Researcher: The target is phage T4 baseplate wedge protein gp25: ANINKLYSDIDPEMKMDWNKDVSRSLGLRSIKNSLLGIITTRKGSRPFDPEFGCDLSDQLFENMTPLTADTVERNIESAVRNYEPRIDKLAVNVIPVYDDYTLIVEIRFSVIDNPDDIEQIKLQLASSNRV

The starting nanobody is: DVQLVESGGGLVQPGGSLRLSCAASGFSLSKYAMGWFRQAPGKEREFIGTIRRSIVILWYAVSEKGRFTISRDNSKNTLYLQMNSLRPEDTAVYYCARPRSRVFFDEFAYWGQGTLVTVSS

Modelled complex:
């Protein structure tokens, strides 16, 4: 009963001692959603913030080289630093899978509130035009 | 009116395959970053992946070595989720979703009713 009432609507009047792990989990989920938003949004898409996002195109997958992976790495790293301030440590690794025309994007990060706890997301990026 | 109707769920044995469909009406799904989500009993809703134009992005922990694939058929205005090598932990209600805006990915506003997938071991 107590646990169910503690966090039903993320009420700021709730006692936070019991909710520390739940609050941390919600914060991480929010950050992970932010990272997805940054990666999936094309630059120029936000009228009042045209630098938000990442530029991904089919041509990246057609002519992949090690330079392609480095370029995507830098673009993601820069976008995350500019648009997700809750991240402390950040390492982006882009692994090309040349035979499958796929990029594996690995993002390791920590949040400012817990800088020694390393979190990771991993995405598979591909062109649907691949046959 | 914007509507999304998922179908194709059901009971399947471990190792089996299932293709889910999401029929869209009231808009052209090719114009949006369409998403697939799932929610297992007692768990938070989990992002599976998205398709925008020709780019598919999948959450690797869910798709693991290409088990899942997203595609669409623009002539039928239908989004698909192909699931292979299914496991009991894939048991969930599966949803397709559309963002509010063609431009922003960060707010999914329109959801289907969901289709239940049960993987029985």
């Amino acid at each position: 009963a107590n646990i169910n009432k503690l966090y039903s609507d993320i009420d700021p009047e709730m006692k936070m001692d019991w909710n520390k792990d739940v609050s941390r989990s919600l914060g991480l989920r929010s950050i992970k959603n932010s990272l997805l938003g940054i990666i999936t949004t094309r630059k120029g898409s936000r009228p009042f913030d045209p630098e938000f996002g990442c530029d991904l195109s089919d041509q990246l997958f057609e002519n992949m080289t090690p330079l392609t992976a480095d370029t995507v790495e830098r673009n993601i790293e820069s976008a995350v630093r500019n648009y997700e301030p809750r991240i402390d440590k950040l390492a982006v690794n882009v692994i090309p899978v040349y035979d499958d025309y796929t990029l594996i994007v690995e993002i390791r990060f920590s949040v400012i509130d817990n800088p020694d706890d390393i979190e990771q997301i991993k995405l598979q990026l591909a062109s649907s035009n691949r046959v | 009116d914007v509507q999304l109707v998922e179908s194709g769920g059901g009971l399947v044995q471990p190792g089996g395959s299932l293709r889910l469909s999401c029929a869209a009406s009231g808009f052209s799904l090719s114009k949006y970053a369409m998403g697939w989500f799932r929610q297992a009993p007692g768990k938070e809703r989990e992002f599976i992946g998205t398709i925008r134009r020709s780019i598919v992005i999948l959450w690797y922990a869910v798709s693991e070595k290409g088990r899942f694939t997203i595609s669409r058929d623009n002539s039928k205005n239908t989004l698909y989720l192909q699931m292979n090598s299914l496991r009991p932990e894939d048991t969930a209600v599966y949803y397709c979703a559309r963002p509010r805006s063609r431009v922003f990915f960060d707010e999914f506003a329109y959801w289907g009713q969901g289709t239940l997938v049960t993987v029985s071991s």

Where do they meet?

Modeller: Every structure and binding verdict here comes from computation, not experiment. Numbering runs sequentially along each chain. The nanobody's CDR2 and adjoining framework pair with a target strand at Lys122, Gln124 and Ala126, while CDR3 lies near target Thr40, Ser45 and Arg46.

Researcher: The first round puts threonine in place of Ser28 in CDR1 and, in CDR2, phenylalanine in place of Arg52 and glutamate in place of Arg53. Ser28 has no steady contact, Arg52 grazes the target around Thr40, and Arg53 rests against target Arg42. What happens to binding?

Modeller: It is predicted to improve slightly, and this becomes the reference, the design we build on. Thr28 and Phe52 make no steady contact, but Glu53 forms a salt bridge with target Arg42. Replacing repulsion with attraction may help, though no substitution is isolated.

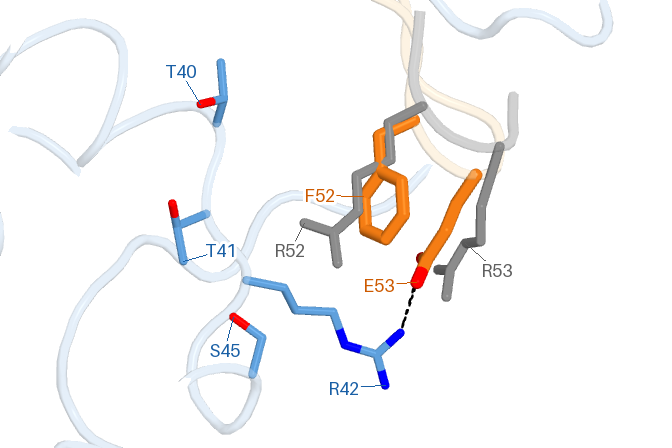
Glutamate in place of Arg53 and phenylalanine in place of Arg52, with old side chains gray, new ones orange and target residues, including Arg42, blue. Here and below, any dashes link polar atoms that lie close in one sampled model; only those that persist from model to model count as bonds in the text.

Researcher: In CDR3, Phe104 touches target Leu36 and Gly37. Would methionine in its place outcompete the reference?

Modeller: Plausibly not; they look evenly matched in the predictions, so the reference stays. Met104 lies against target Arg46, perhaps trading one contact for another.

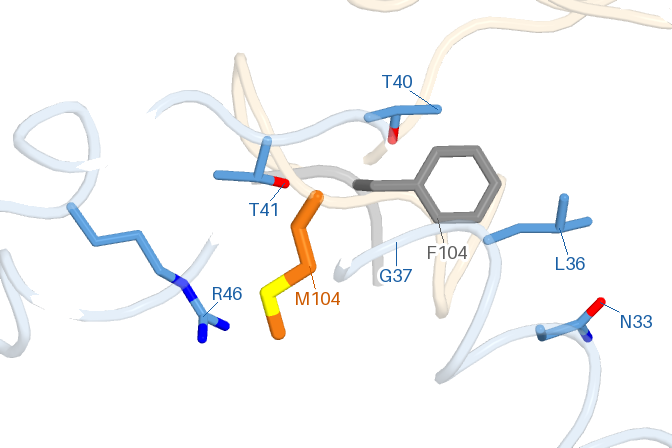
Methionine in place of Phe104, near target Leu36, Gly37 and Arg46.

Researcher: Take proline in place of Ser54, asparagine in place of Ile57 and isoleucine in place of Leu58. In CDR2, Ser54 hydrogen-bonds to target Asp58 and Ser128, Ile57 contacts target Thr40, Leu123 and Leu125, and Leu58 pairs with target Gln124. Is the binder likely stickier?

Modeller: No, it is predicted to be far less sticky, and no reliable pose emerges. Proline lacks a backbone hydrogen-bond donor and asparagine suits hydrophobic surroundings poorly, but any of the three could be responsible.

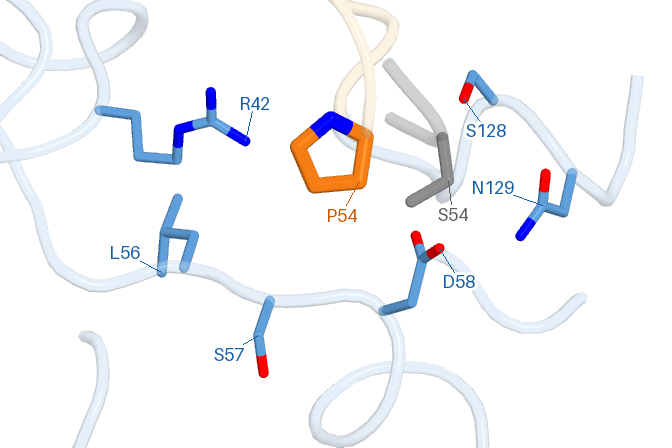
Proline in place of Ser54, near target Asp58 and Ser128.

Researcher: CDR2's Ile55 touches target Ser57, Asp58 and Phe61. Would valine in its place beat the reference?

Modeller: Probably not; a tie is predicted. The pose shifts, and the shorter valine keeps target Ser57 and Phe61, which may suffice.

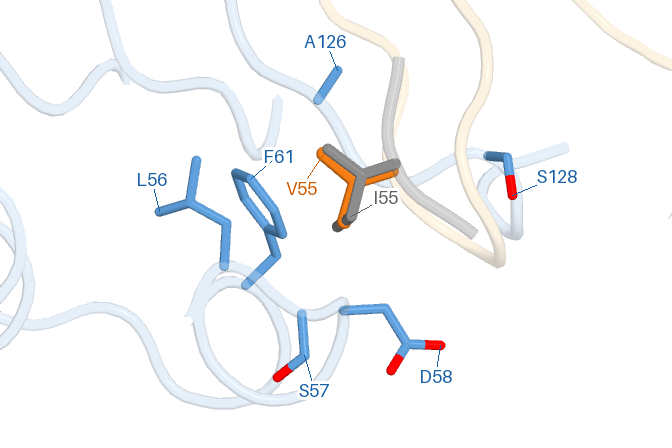
Valine in place of Ile55, near target Ser57, Asp58 and Phe61.

Researcher: What follows from asparagine in place of Ser54, the partner of target Asp58 and Ser128, plus proline in place of Phe104, beside target Leu36 and Gly37?

Modeller: Predicted binding is essentially unaltered. Asn54 keeps those bonds and adds target Asn129, while Pro104 only skims the surface. Gains and losses may cancel.

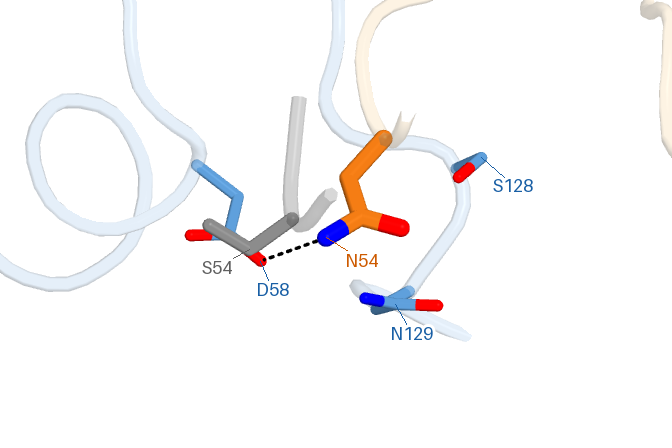
Asparagine in place of Ser54, near target Asp58, Ser128 and Asn129.

Researcher: Is threonine in place of Ser101, a CDR3 residue without steady contact, likely to make the binder stickier?

Modeller: Yes, slightly, by prediction, and it joins the reference. Thr101 has no steady contact either, though Phe52 now meets target Thr40, so the effect may be indirect.

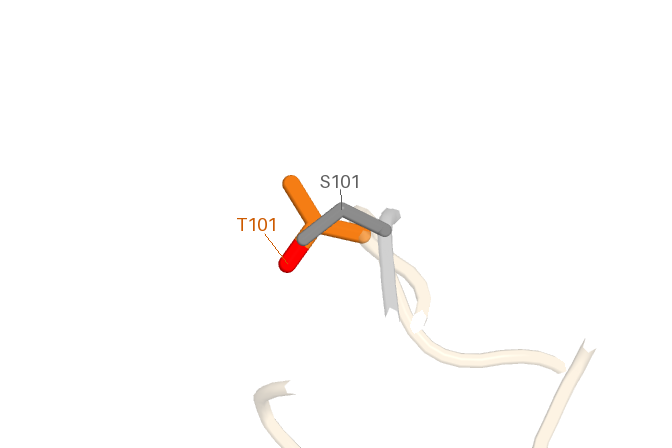
Threonine in place of Ser101, with no target residue close enough to draw.

Researcher: Summarise the effect of aspartate in place of CDR1's Lys31, which has no steady contact, with leucine in place of Phe104, now against target Arg46.

Modeller: Computed binding is about the same. Asp31 stays off the target and Leu104 touches target Thr41, suggesting that position 104 tolerates different partners.

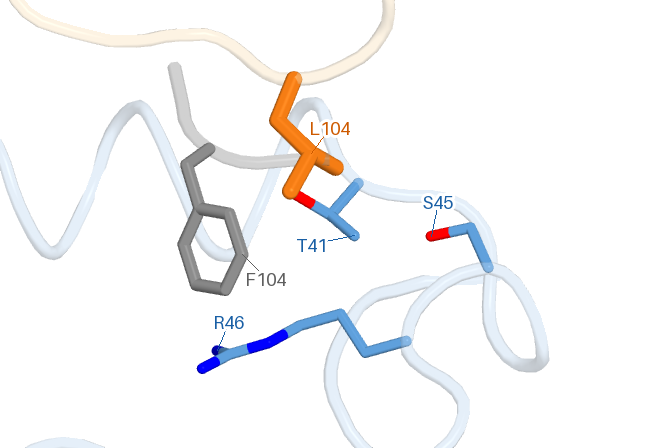
Leucine in place of Phe104, near target Thr41 and Arg46.

Researcher: Consider arginine in place of both Phe52 and Glu53, with serine in place of Thr101. Phe52 touches target Thr40, Glu53 bridges to target Arg42, and Thr101 has no partner. Would this outcompete the reference?

Modeller: No, it is expected to lose. Both arginines sit near target Arg42, so repulsion is plausible, although losing Thr101 may contribute.

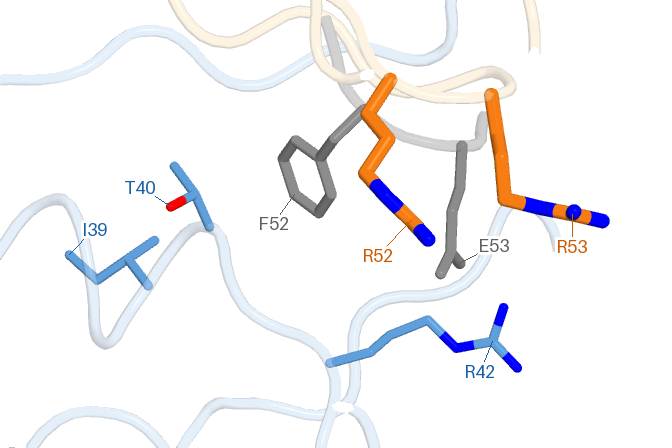
Arginine in place of Phe52 and Glu53, near target Thr40 and Arg42.

Researcher: In CDR3, Pro99 has no steady contact and Phe104 meets target Arg46. Is the binder stickier with glycine in place of Pro99 and leucine in place of Phe104?

Modeller: No, it is modelled as less sticky. Gly99 finds no partner, Leu104 touches target Thr40, and Phe52 loses that contact. The loop may rearrange unfavorably, but neither substitution can be singled out.

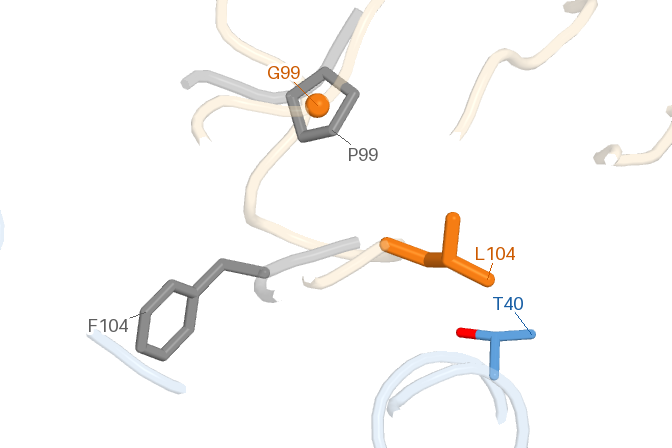
Leucine in place of Phe104 and glycine in place of Pro99, with target Thr40 and the old binder laid onto the new pose.

Researcher: What does arginine in place of Phe52, the neighbor of target Thr40, do alone?

Modeller: It leaves predicted binding about level. Arg52 approaches target Arg42 but hydrogen-bonds to target Ser45, possibly offsetting the repulsion.

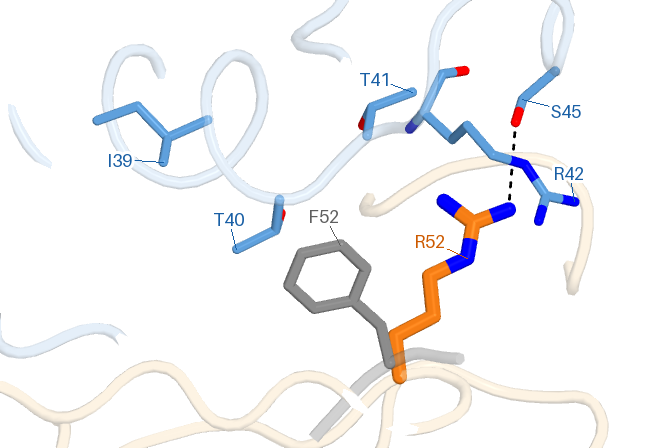
Arginine in place of Phe52, near target Arg42 and Ser45.

Researcher: In CDR3, Val103 touches target Ser45 and makes a backbone hydrogen bond with target Thr41; Phe104 meets target Arg46. Would glycine in place of Val103 and leucine in place of Phe104 win out?

Modeller: Plausibly not; the predictions put them level. Gly103 just brushes target Ser45 and Leu104 keeps target Arg46, so valine's contacts seem dispensable.

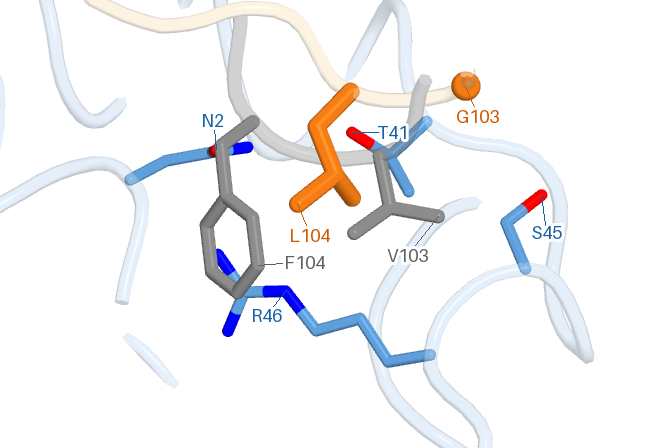
Leucine in place of Phe104 and glycine in place of Val103, near target Ser45 and Arg46.

Researcher: CDR2's Ile51 rests on target Ser128, and Val103 still meets target Thr41 and Ser45. Would glutamine in place of Ile51 and tryptophan in place of Val103 add stickiness?

Modeller: No, it is expected to stay unchanged. Gln51 hardly reaches target Ser128, and Trp103 makes a backbone hydrogen bond with target Ser45. The large ring apparently adds little.

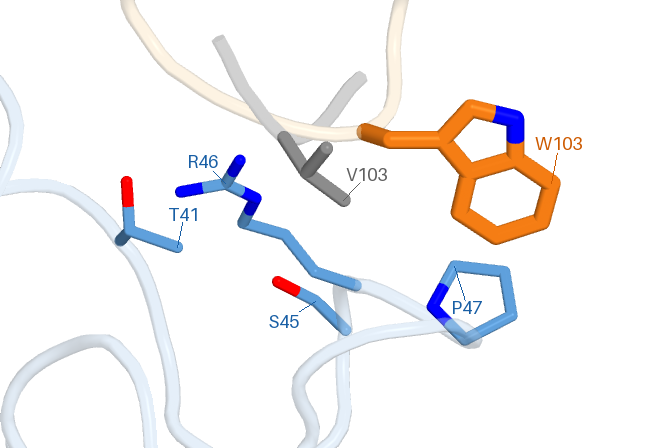
Tryptophan in place of Val103, near target Thr41 and Ser45.

Researcher: Summarise arginine in place of both Glu53 and Ser54, with glycine in place of Val103. On the target, Glu53 engages Arg42, Ser54 engages Asp58 and Ser128, and Val103 engages Thr41 and Ser45.

Modeller: Reduced binding is predicted. Arg54 forms a salt bridge with target Asp58, and Arg53 hydrogen-bonds to target Ser45, which Gly103 grazes. Both arginines lie near target Arg42, however, and repulsion may outweigh those bonds.

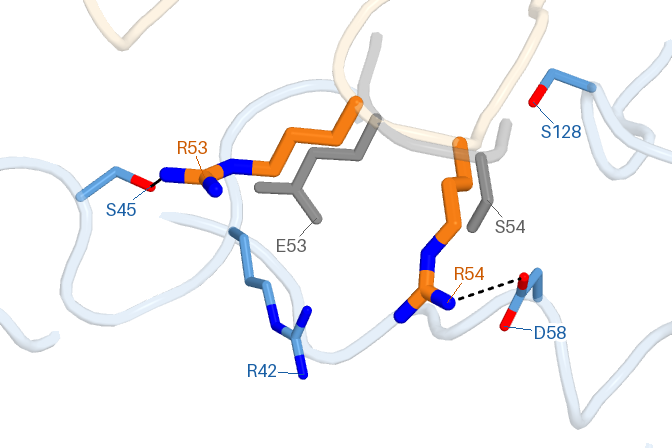
Arginine in place of Ser54 and Glu53, near target Arg42 and Asp58.

Researcher: Would glycine in place of both Pro99, which lacks a partner, and Val103, beside target Thr41 and Ser45, outcompete the reference?

Modeller: Yes, it is predicted to, and it becomes the reference. The glycines make almost no contact, but Ile57 gains target Ile39 and Thr40, and Glu53 gains a backbone hydrogen bond with target Ser128. A more flexible CDR3 may let CDR2 settle. Neither glycine brings a gain in its other combinations, so the pairing may matter.

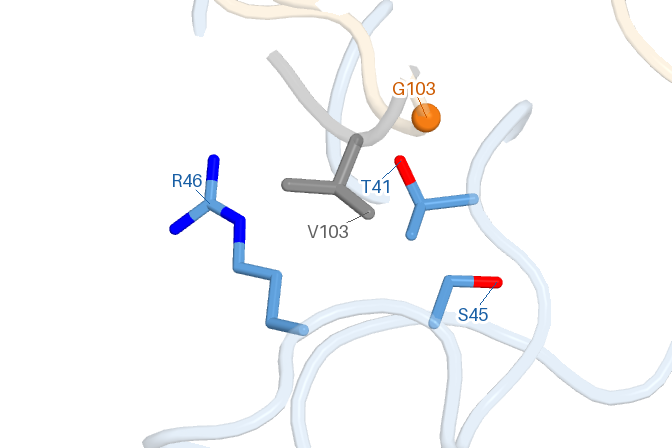
Glycine in place of Val103, near target Thr41, Ser45 and Arg46.

Researcher: On this reference, Phe104 touches target Arg46. Is methionine in its place likely stickier?

Modeller: Yes, it is computed to be stickier, and it is kept. Met104 only grazes target Arg46, while Ile55 gains target Thr40. The contacts explain little, but the earlier tie for this substitution suggests that the surrounding loop matters.

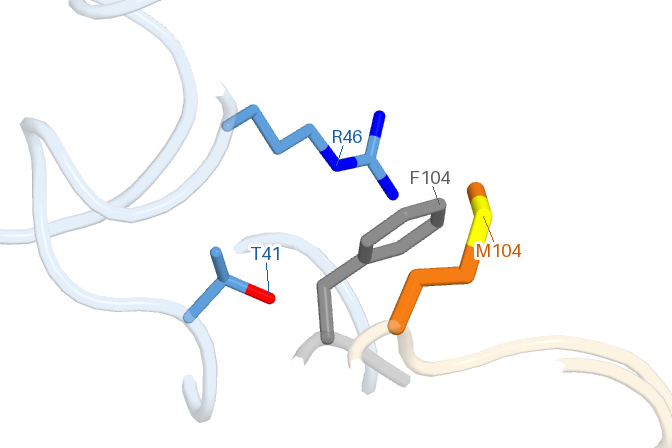
Methionine in place of Phe104, near target Thr41 and Arg46.

Researcher: What comes of arginine in place of both Phe52 and Glu53, with proline in place of Gly99? Phe52 touches target Thr40, Glu53 bonds to target Ser128, and Gly99 has no partner.

Modeller: Predicted binding is greatly reduced. Arg52 hydrogen-bonds to the backbone of target Thr40 and Thr41, both arginines press against target Arg42, and Pro99 makes no steady contact. Crowded positive charge and a stiffer loop may both contribute.

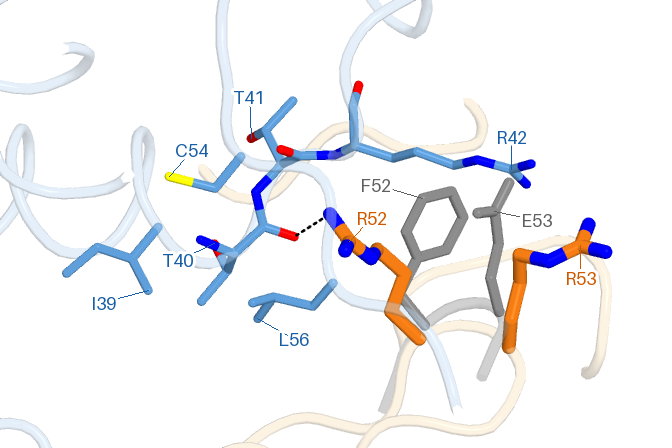
Arginine in place of Phe52 and Glu53, near target Thr40 and Arg42, with the old binder laid onto the new pose.

Researcher: Which design is best overall?

Modeller: The one carrying Thr28, Phe52, Glu53, Gly99, Thr101, Gly103 and Met104. It has a confidently modelled interface and is predicted to bind far better than the start: DVQLVESGGGLVQPGGSLRLSCAASGFTLSKYAMGWFRQAPGKEREFIGTIFESIVILWYAVSEKGRFTISRDNSKNTLYLQMNSLRPEDTAVYYCARGRTRGMFDEFAYWGQGTLVTVSS

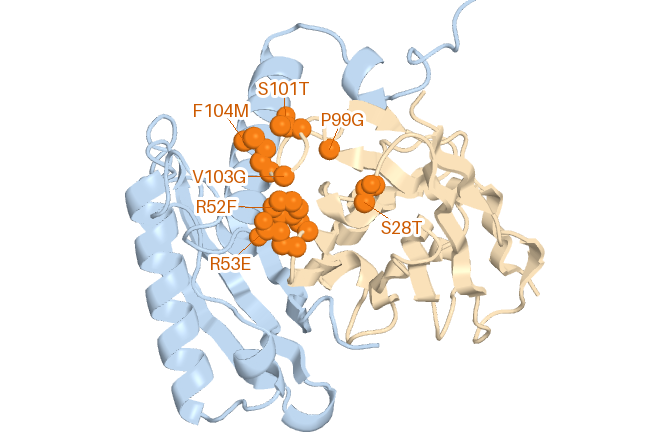
The final complex, with the target pale blue, the binder pale orange and side chains that differ from the start as orange spheres.

Researcher: What does this target want from a binder?

Modeller: The predictions favor backbone pairing from binder positions 54, 56, 58 and 60 to target Ser128, Ala126, Gln124 and Lys122. Hydrophobic side chains support it: isoleucine or valine at 55 against target Phe61, Ile57 between the target's helix and strand, Trp59 on target Ile121 and Leu123, and Phe47 and Phe105 on target Leu36.

They also favor glutamate at binder position 53, serine or asparagine at 54, and a CDR3 combining Gly99 and Gly103 with Thr101 and Met104. They disfavor clustering arginines near target Arg42 and putting proline or a polar replacement for Ile57 into the pairing strand, though both warnings rest on combined substitutions.